The target is an archaeal DNA polymerase subunit beta, or possibly one domain of it: MVRRETLRKNFAFLEDRVLGILLYGSRVHESITSRSDNDICIVIGRRDPSLMQEIYEAVWRTIDVRGLNLDVKVFEELPLHIQVSIIHHHELLLSKNTSDLYEYFYMYRKRWKDQKHRQKLSKEEKQRLLRK

The starting design is a 93-residue minibinder: MLEELEKVYEEAREKFKDDPEALALFEEEYELAKKAVLEFIEEGKGTDSAYREAGGFRKGFDEKASSFSEERKMEFLQNAHQFWMRVFDLLEQ

The site centers on a target helix bearing the aromatic residues Tyr102, Phe105 and Tyr106 and the charged residues Glu103, Arg109, Lys110 and Lys113. Beside it lies the stretch from Ile87 to Leu92, which offers both side chains and backbone hydrogen-bonding groups. The binder meets this surface with helices 3 and 5. All structures and changes in binding described here are computed, not measured.

## Leu77Met and Gln82Ser

The double mutant Leu77Met/Gln82Ser has diminished predicted binding. On binder helix 5, Met77 keeps leucine's contacts with target Thr98 and Tyr102 and adds Ser99. Ser82, however, loses the hydrogen bond that glutamine makes to the backbone of target His88, and binder Lys59 loses its salt bridge to Glu103. Either mutation could be responsible, and neither is kept.

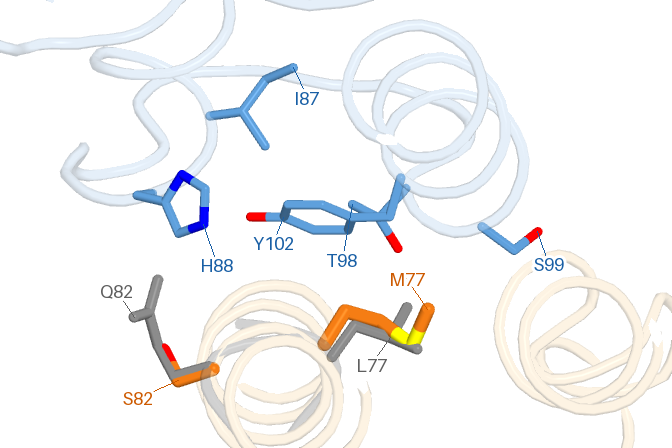
Leu77Met and Gln82Ser near target His88, Thr98, Ser99 and Tyr102, with old side chains gray, new ones orange and target residues blue. Only one of the repeated predictions is pictured each time, with dashes for its possible hydrogen bonds; the description keeps to bonds found in a majority of the models.

## His81Phe and Phe88Leu

The His81Phe/Phe88Leu mutant is predicted to bind more favorably than the starting design. Binder His81 touches target Tyr102 and hydrogen-bonds to the Ile87 backbone. Phenylalanine gives up that bond but nestles among Ile87, His90, Tyr102, Phe105 and Tyr106, largely aromatic surroundings that plausibly suit a nonpolar ring. Further along helix 5, Leu88 retains contact with target Tyr106 and Arg109 and adds a hydrogen bond from its backbone to Arg109. The two contributions cannot be separated, and both mutations are carried forward.

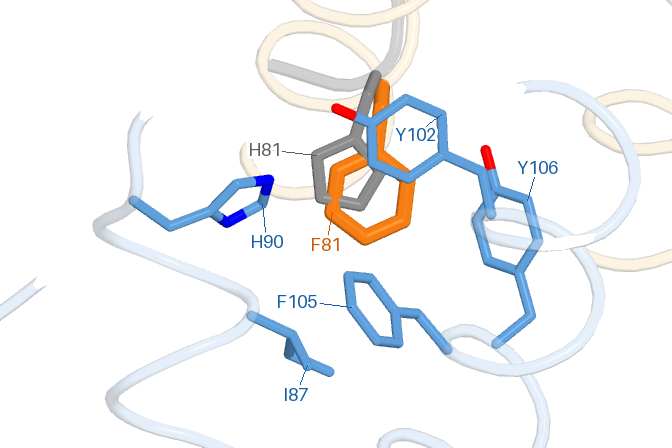
His81Phe among target Ile87, His90, Tyr102, Phe105 and Tyr106.

## Leu25Ile

The model suggests that Leu25Ile leaves affinity about where it was. The position lies on binder helix 2, where neither of these similar side chains makes lasting contact with the target. Leucine stays.

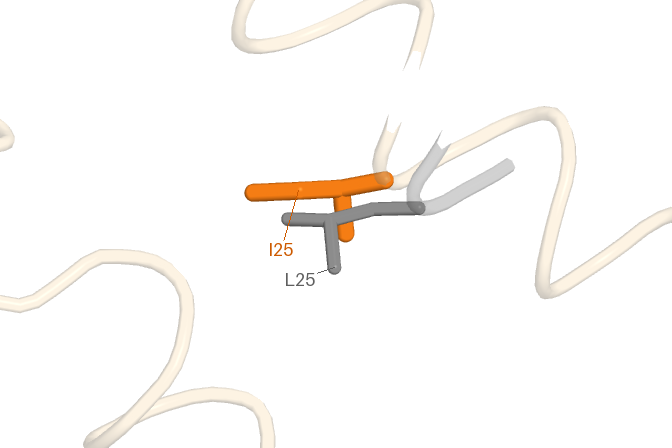
Leu25Ile, with no target residue near enough to draw.

## Met85Ser

Mutant Met85Ser shows greatly diminished predicted binding. Met85, on binder helix 5, lies against target His88, Tyr106 and Arg109, spanning both parts of the site. Serine keeps only the hydrogen bond from its backbone to Arg109, and probably leaves a gap in the middle of the interface. Methionine is retained.

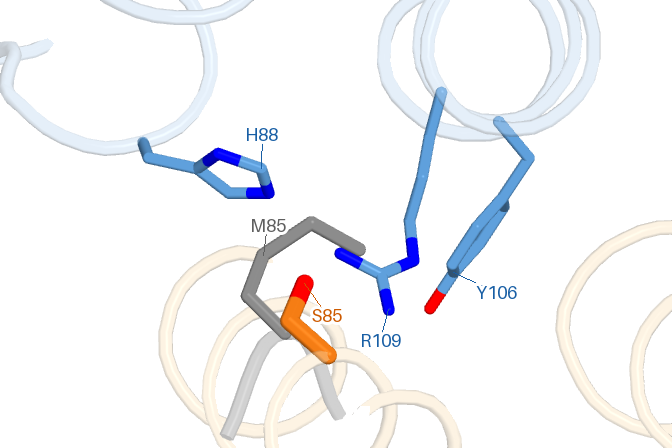
Met85Ser beside target His88, Tyr106 and Arg109.

## Asp89Trp

In simulations, the Asp89Trp mutant is predicted to bind more favorably than the best design so far. This helix 5 position trades a salt bridge with target Arg109 for contact between the indole ring and His88. The broad ring may bury enough surface to outweigh an ion pair that competes with water. Elsewhere, binder Arg58 gains a salt bridge to target Glu103, while binder Asp48 loses its bridge to Lys110. Trp89 is carried forward.

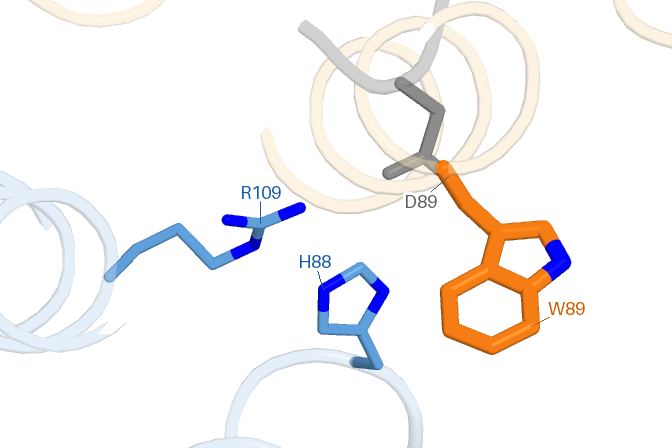
Asp89Trp with target His88 and Arg109.

## Asp48Gln

Asp48Gln is predicted to leave affinity lower than before. Asp48, on binder helix 3, now only grazes target Lys113, and glutamine finds no stable partner. Direct contacts explain little, although a negative charge may be useful near the target's lysines even without a salt bridge. Aspartate stays.

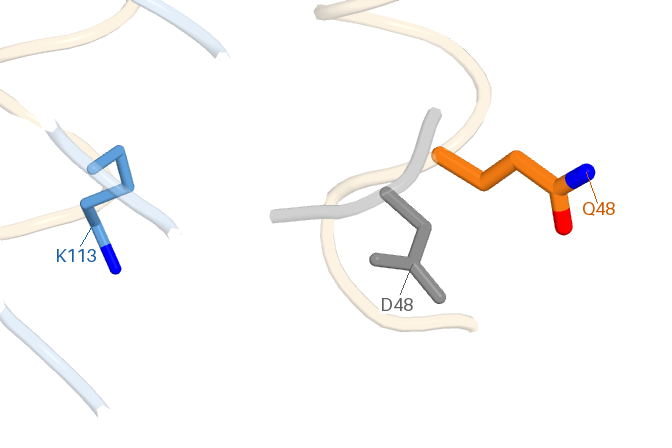
Asp48Gln near target Lys113.

## Arg58Met

With Arg58Met, predicted binding is roughly preserved. On binder helix 3, arginine touches target Ser99 and pairs with Glu103. Methionine forfeits the salt bridge but lies along Ser99, Tyr102, Glu103 and Tyr106, while binder Asp48 regains its bridge to Lys110. The gains and losses appear to cancel, and the mutation is not adopted.

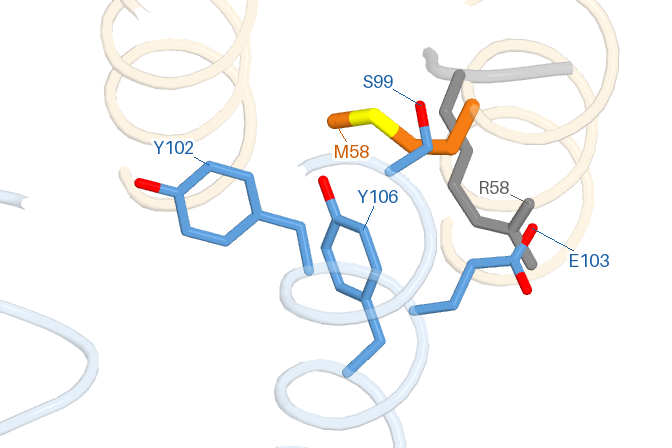
Arg58Met with target Ser99, Tyr102, Glu103 and Tyr106.

## Asp48Pro

The Asp48Pro mutant is computed to bind far less favorably than the best design so far. It cannot be placed reliably on the target, so its contacts are unknown. Losing aspartate's marginal contact with target Lys113 seems too small a cause. Proline, which removes the charge and also restricts the backbone, may disturb helix 3. It is discarded.

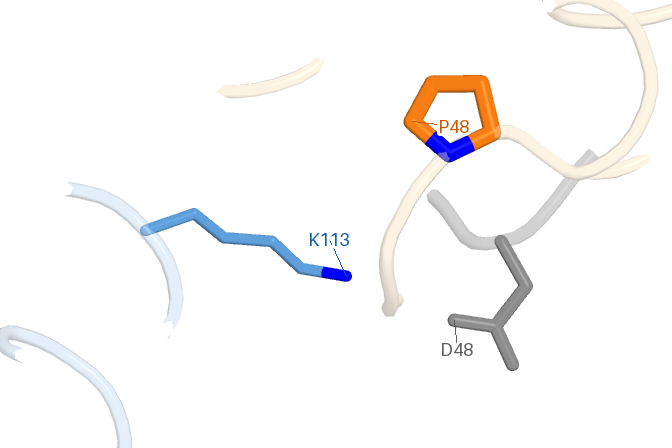
Asp48Pro, overlaid on the earlier design's pose, near target Lys113.

## Gln82Ser

The model puts affinity far lower than before for Gln82Ser on its own. In the current binder, Gln82 rests against target His90, whereas serine makes no persistent contact. It is probably too short to reach this target loop, and glutamine is kept.

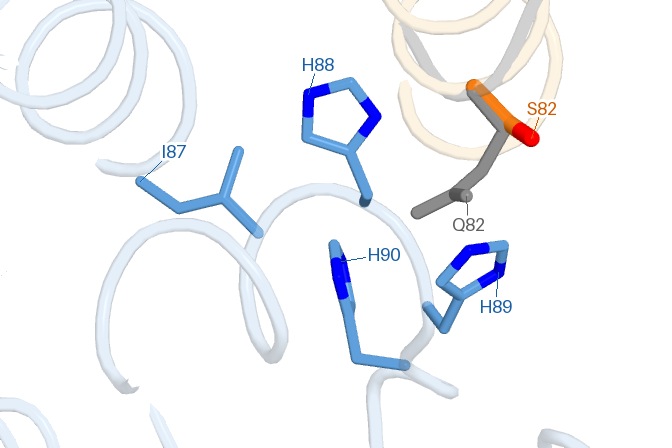
Gln82Ser opposite target Ile87, His88, His89 and His90.

## Glu92Leu

Mutant Glu92Leu has sharply diminished computed binding. Glu92, at the end of binder helix 5, forms a salt bridge with target Arg109 that leucine cannot make. The mutant's bound arrangement is uncertain, but with Asp89 already replaced, Arg109 would plausibly be left without an acidic partner. Glutamate remains.

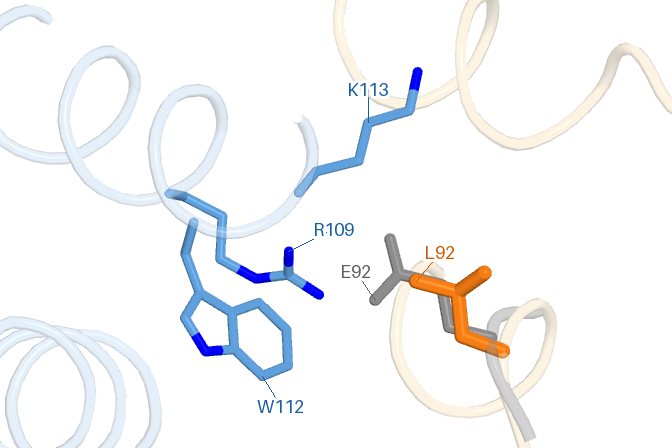
Glu92Leu, overlaid on the earlier design's pose, with target Arg109, Trp112 and Lys113.

## Met85Leu

In the modelled complex, Met85Leu binds much less favorably than the best design so far. Methionine here reaches target Ile87, His88 and Arg109, while leucine reaches only His88. Binder Gln78 also loses its hydrogen bond to the target Leu92 backbone. Hydrophobicity alone seems insufficient, since the shorter, branched leucine apparently cannot follow the same path. Met85 stays.

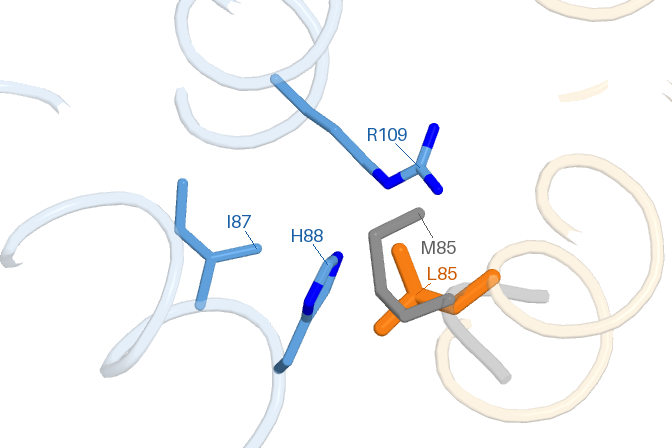
Met85Leu beside target Ile87, His88 and Arg109.

## Phe68Leu

The model suggests that Phe68Leu raises affinity. Residue 68 sits in a binder loop, and neither side chain has a sustained contact with the target. Binder Gln82 gains contact with target His88, which might reflect a small adjustment of helix 5, but the contacts offer no firm explanation. Leu68 is carried forward.

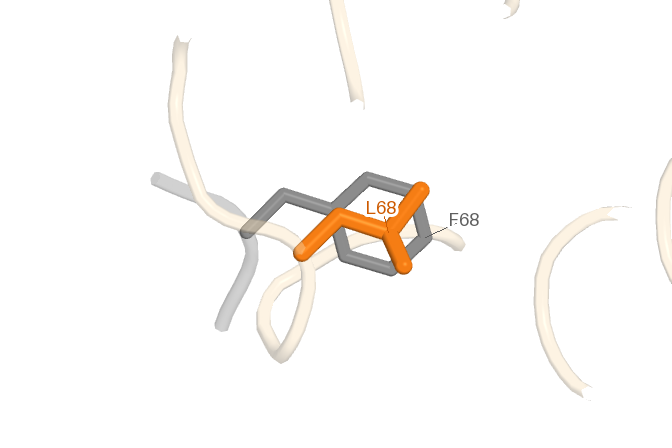
Phe68Leu, with no target residue close enough to show.

## Gln82Arg

For mutant Gln82Arg, predicted binding is diminished. Glutamine now fits against target His88 and His90 and hydrogen-bonds to the His90 backbone. Arginine preserves the bond but loses the fit against both histidines, suggesting that shape matters here alongside hydrogen bonding. Glutamine is retained.

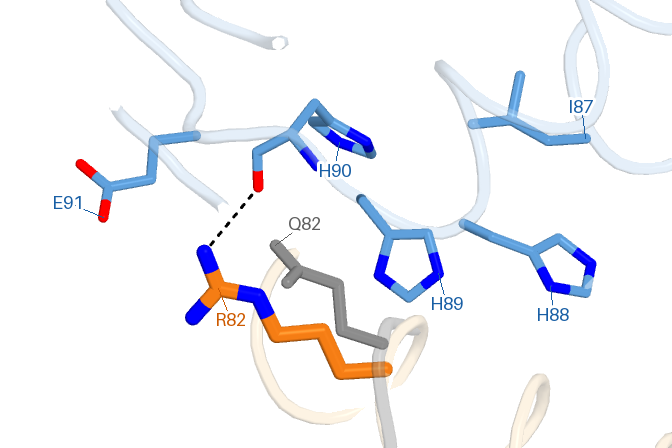
Gln82Arg alongside target residues Ile87 through Glu91.

## Tyr51His

In simulations, Tyr51His is predicted to bind far less favorably than the best design so far. From binder helix 3, tyrosine presses against target Tyr106, Lys110 and Lys113 and hydrogen-bonds to Arg109. Histidine forms hydrogen bonds to Tyr106 and Lys113 but loses that packing and the Arg109 bond. The new polar contacts seem a poor substitute for a larger ring covering the lysines' hydrocarbon stems. Tyrosine stays.

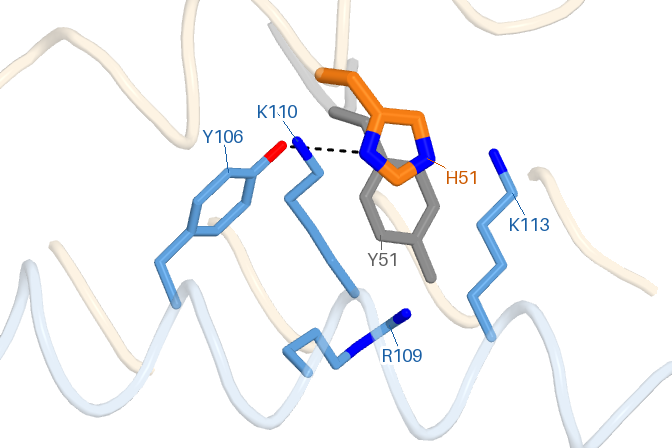
Tyr51His with target Tyr106, Arg109, Lys110 and Lys113.

## Arg58Ser

Arg58Ser is expected to leave affinity lower than before. Arginine extends over target Ser99, Tyr102 and Glu103 and pairs with the glutamate, which serine scarcely reaches. The binder shifts, and its Tyr51 loses contacts with Arg109 and Lys110. Unlike methionine, serine presumably offers too little surface to make up for the salt bridge. It is not kept.

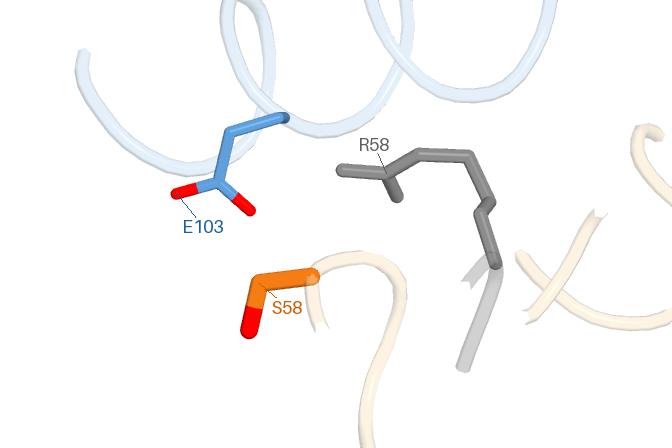
Arg58Ser near target Glu103, with the old binder superposed on the new pose.

## Leu88Ser

Mutant Leu88Ser shows a large loss of predicted binding. Leucine leans on target Arg109, whereas serine hydrogen-bonds to it. The binder again changes position, and its Tyr51 loses hydrogen bonds to target Tyr106 and Arg109. Nonpolar bulk at position 88 may help seat both helices, and leucine remains.

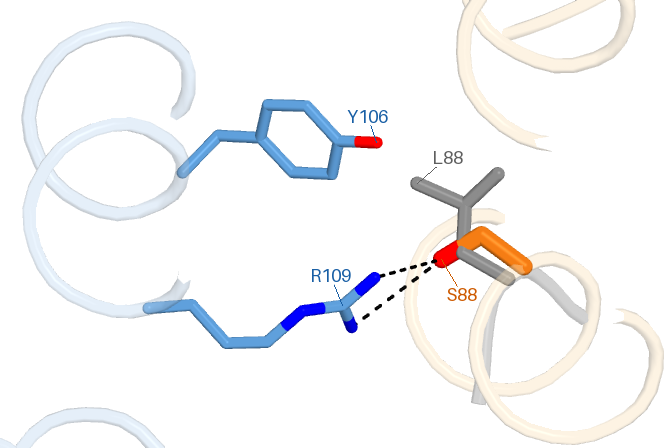
Leu88Ser with target Tyr106 and Arg109, the old binder superposed on the new pose.

## Gly55Phe and Met85Gln

The modelled Gly55Phe/Met85Gln mutant binds far less favorably than the best design so far. Gly55, on binder helix 3, only brushes the target, while phenylalanine reaches Tyr102, Phe105, Tyr106 and Arg109. Gln85 replaces methionine's packing against target His88 and Arg109 with a hydrogen bond to Arg109. The loss fits the earlier results at position 85, but the added ring might also crowd the interface. Neither mutation is kept.

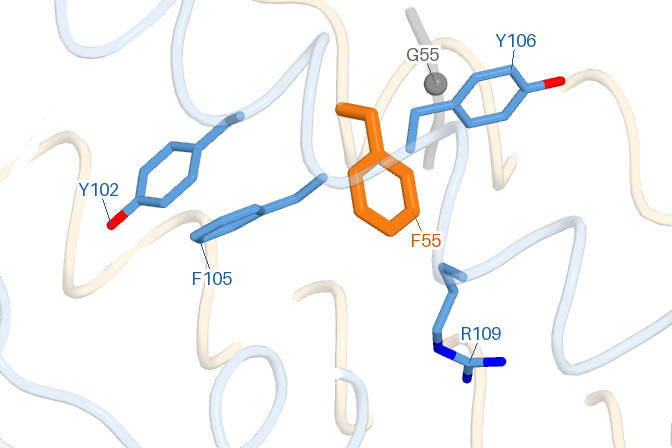
Gly55Phe among target Tyr102, Phe105, Tyr106 and Arg109.

## Phe81Ile and Gln82Asn

The model suggests that Phe81Ile with Gln82Asn leaves affinity much lower than before. No dependable bound structure emerges. Isoleucine may fill the space among target Ile87, Tyr102, Phe105 and Tyr106 less well than a ring, and asparagine may fall short of His88 and His90. Their effects cannot be told apart, and both are dropped.

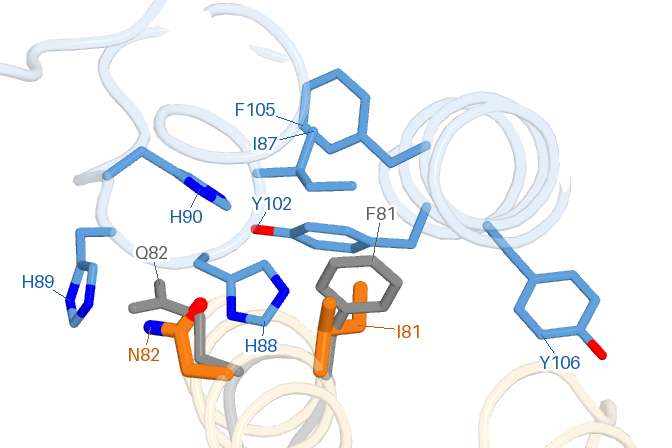
Phe81Ile and Gln82Asn, overlaid on the earlier design's pose, near target Ile87, His88, His90, Tyr102, Phe105 and Tyr106.

## Met85Asn

Mutant Met85Asn has greatly diminished predicted binding. Its placement on the target is too uncertain to assign contacts. A short, polar side chain is unlikely to reproduce methionine's span from target His88 to Arg109, and methionine stays.

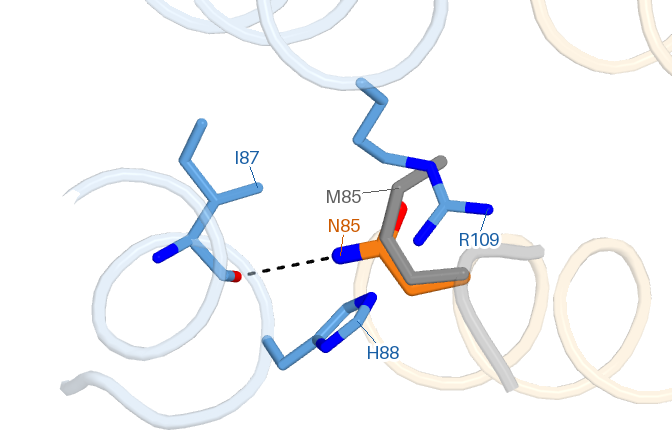
Met85Asn with target Ile87, His88 and Arg109.

## What the target favors

The best design overall carries Phe68Leu, His81Phe, Phe88Leu and Asp89Trp. It is predicted to bind far better than the starting design, and its interface is modelled with confidence.

Its sequence is: MLEELEKVYEEAREKFKDDPEALALFEEEYELAKKAVLEFIEEGKGTDSAYREAGGFRKGFDEKASSLSEERKMEFLQNAFQFWMRVLWLLEQ

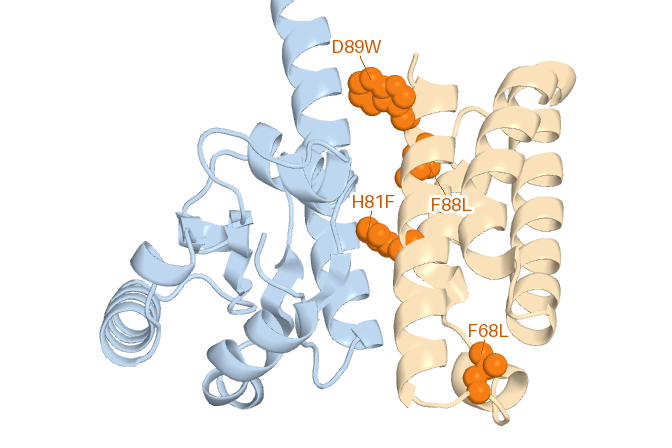
The final complex, with the target pale blue, the binder pale orange and the side chains that differ from the start as orange spheres.

The predictions favor a largely nonpolar face on binder helix 5. Phe81 sits among the target's aromatic rings and Leu88 supplies bulk against Arg109, although their benefit is seen only as a pair. The long, unbranched Met85 stretches from target His88 to Arg109, and Trp89 sets a broad ring against His88. Met74, Leu77 and Gln78 extend the interface over target Leu92, Thr98 and Tyr102, but are not tested individually.

Around this face, the predictions favor a large aromatic side chain that can hydrogen-bond at binder position 51, glutamine at 82 to fit the target's histidine loop, and an acid at 92 to pair with Arg109. Position 58 appears to need length more than charge. Aspartate at 48 and leucine at 68 are preferred for reasons that direct contacts do not settle.

The changes to avoid, by these predictions, are proline at 48, leucine in place of the acid at 92, branched or polar replacements for Met85, and smaller polar side chains at 51, 58, 82 and 88. On this surface, a new hydrogen bond does not appear to repay the loss of close packing.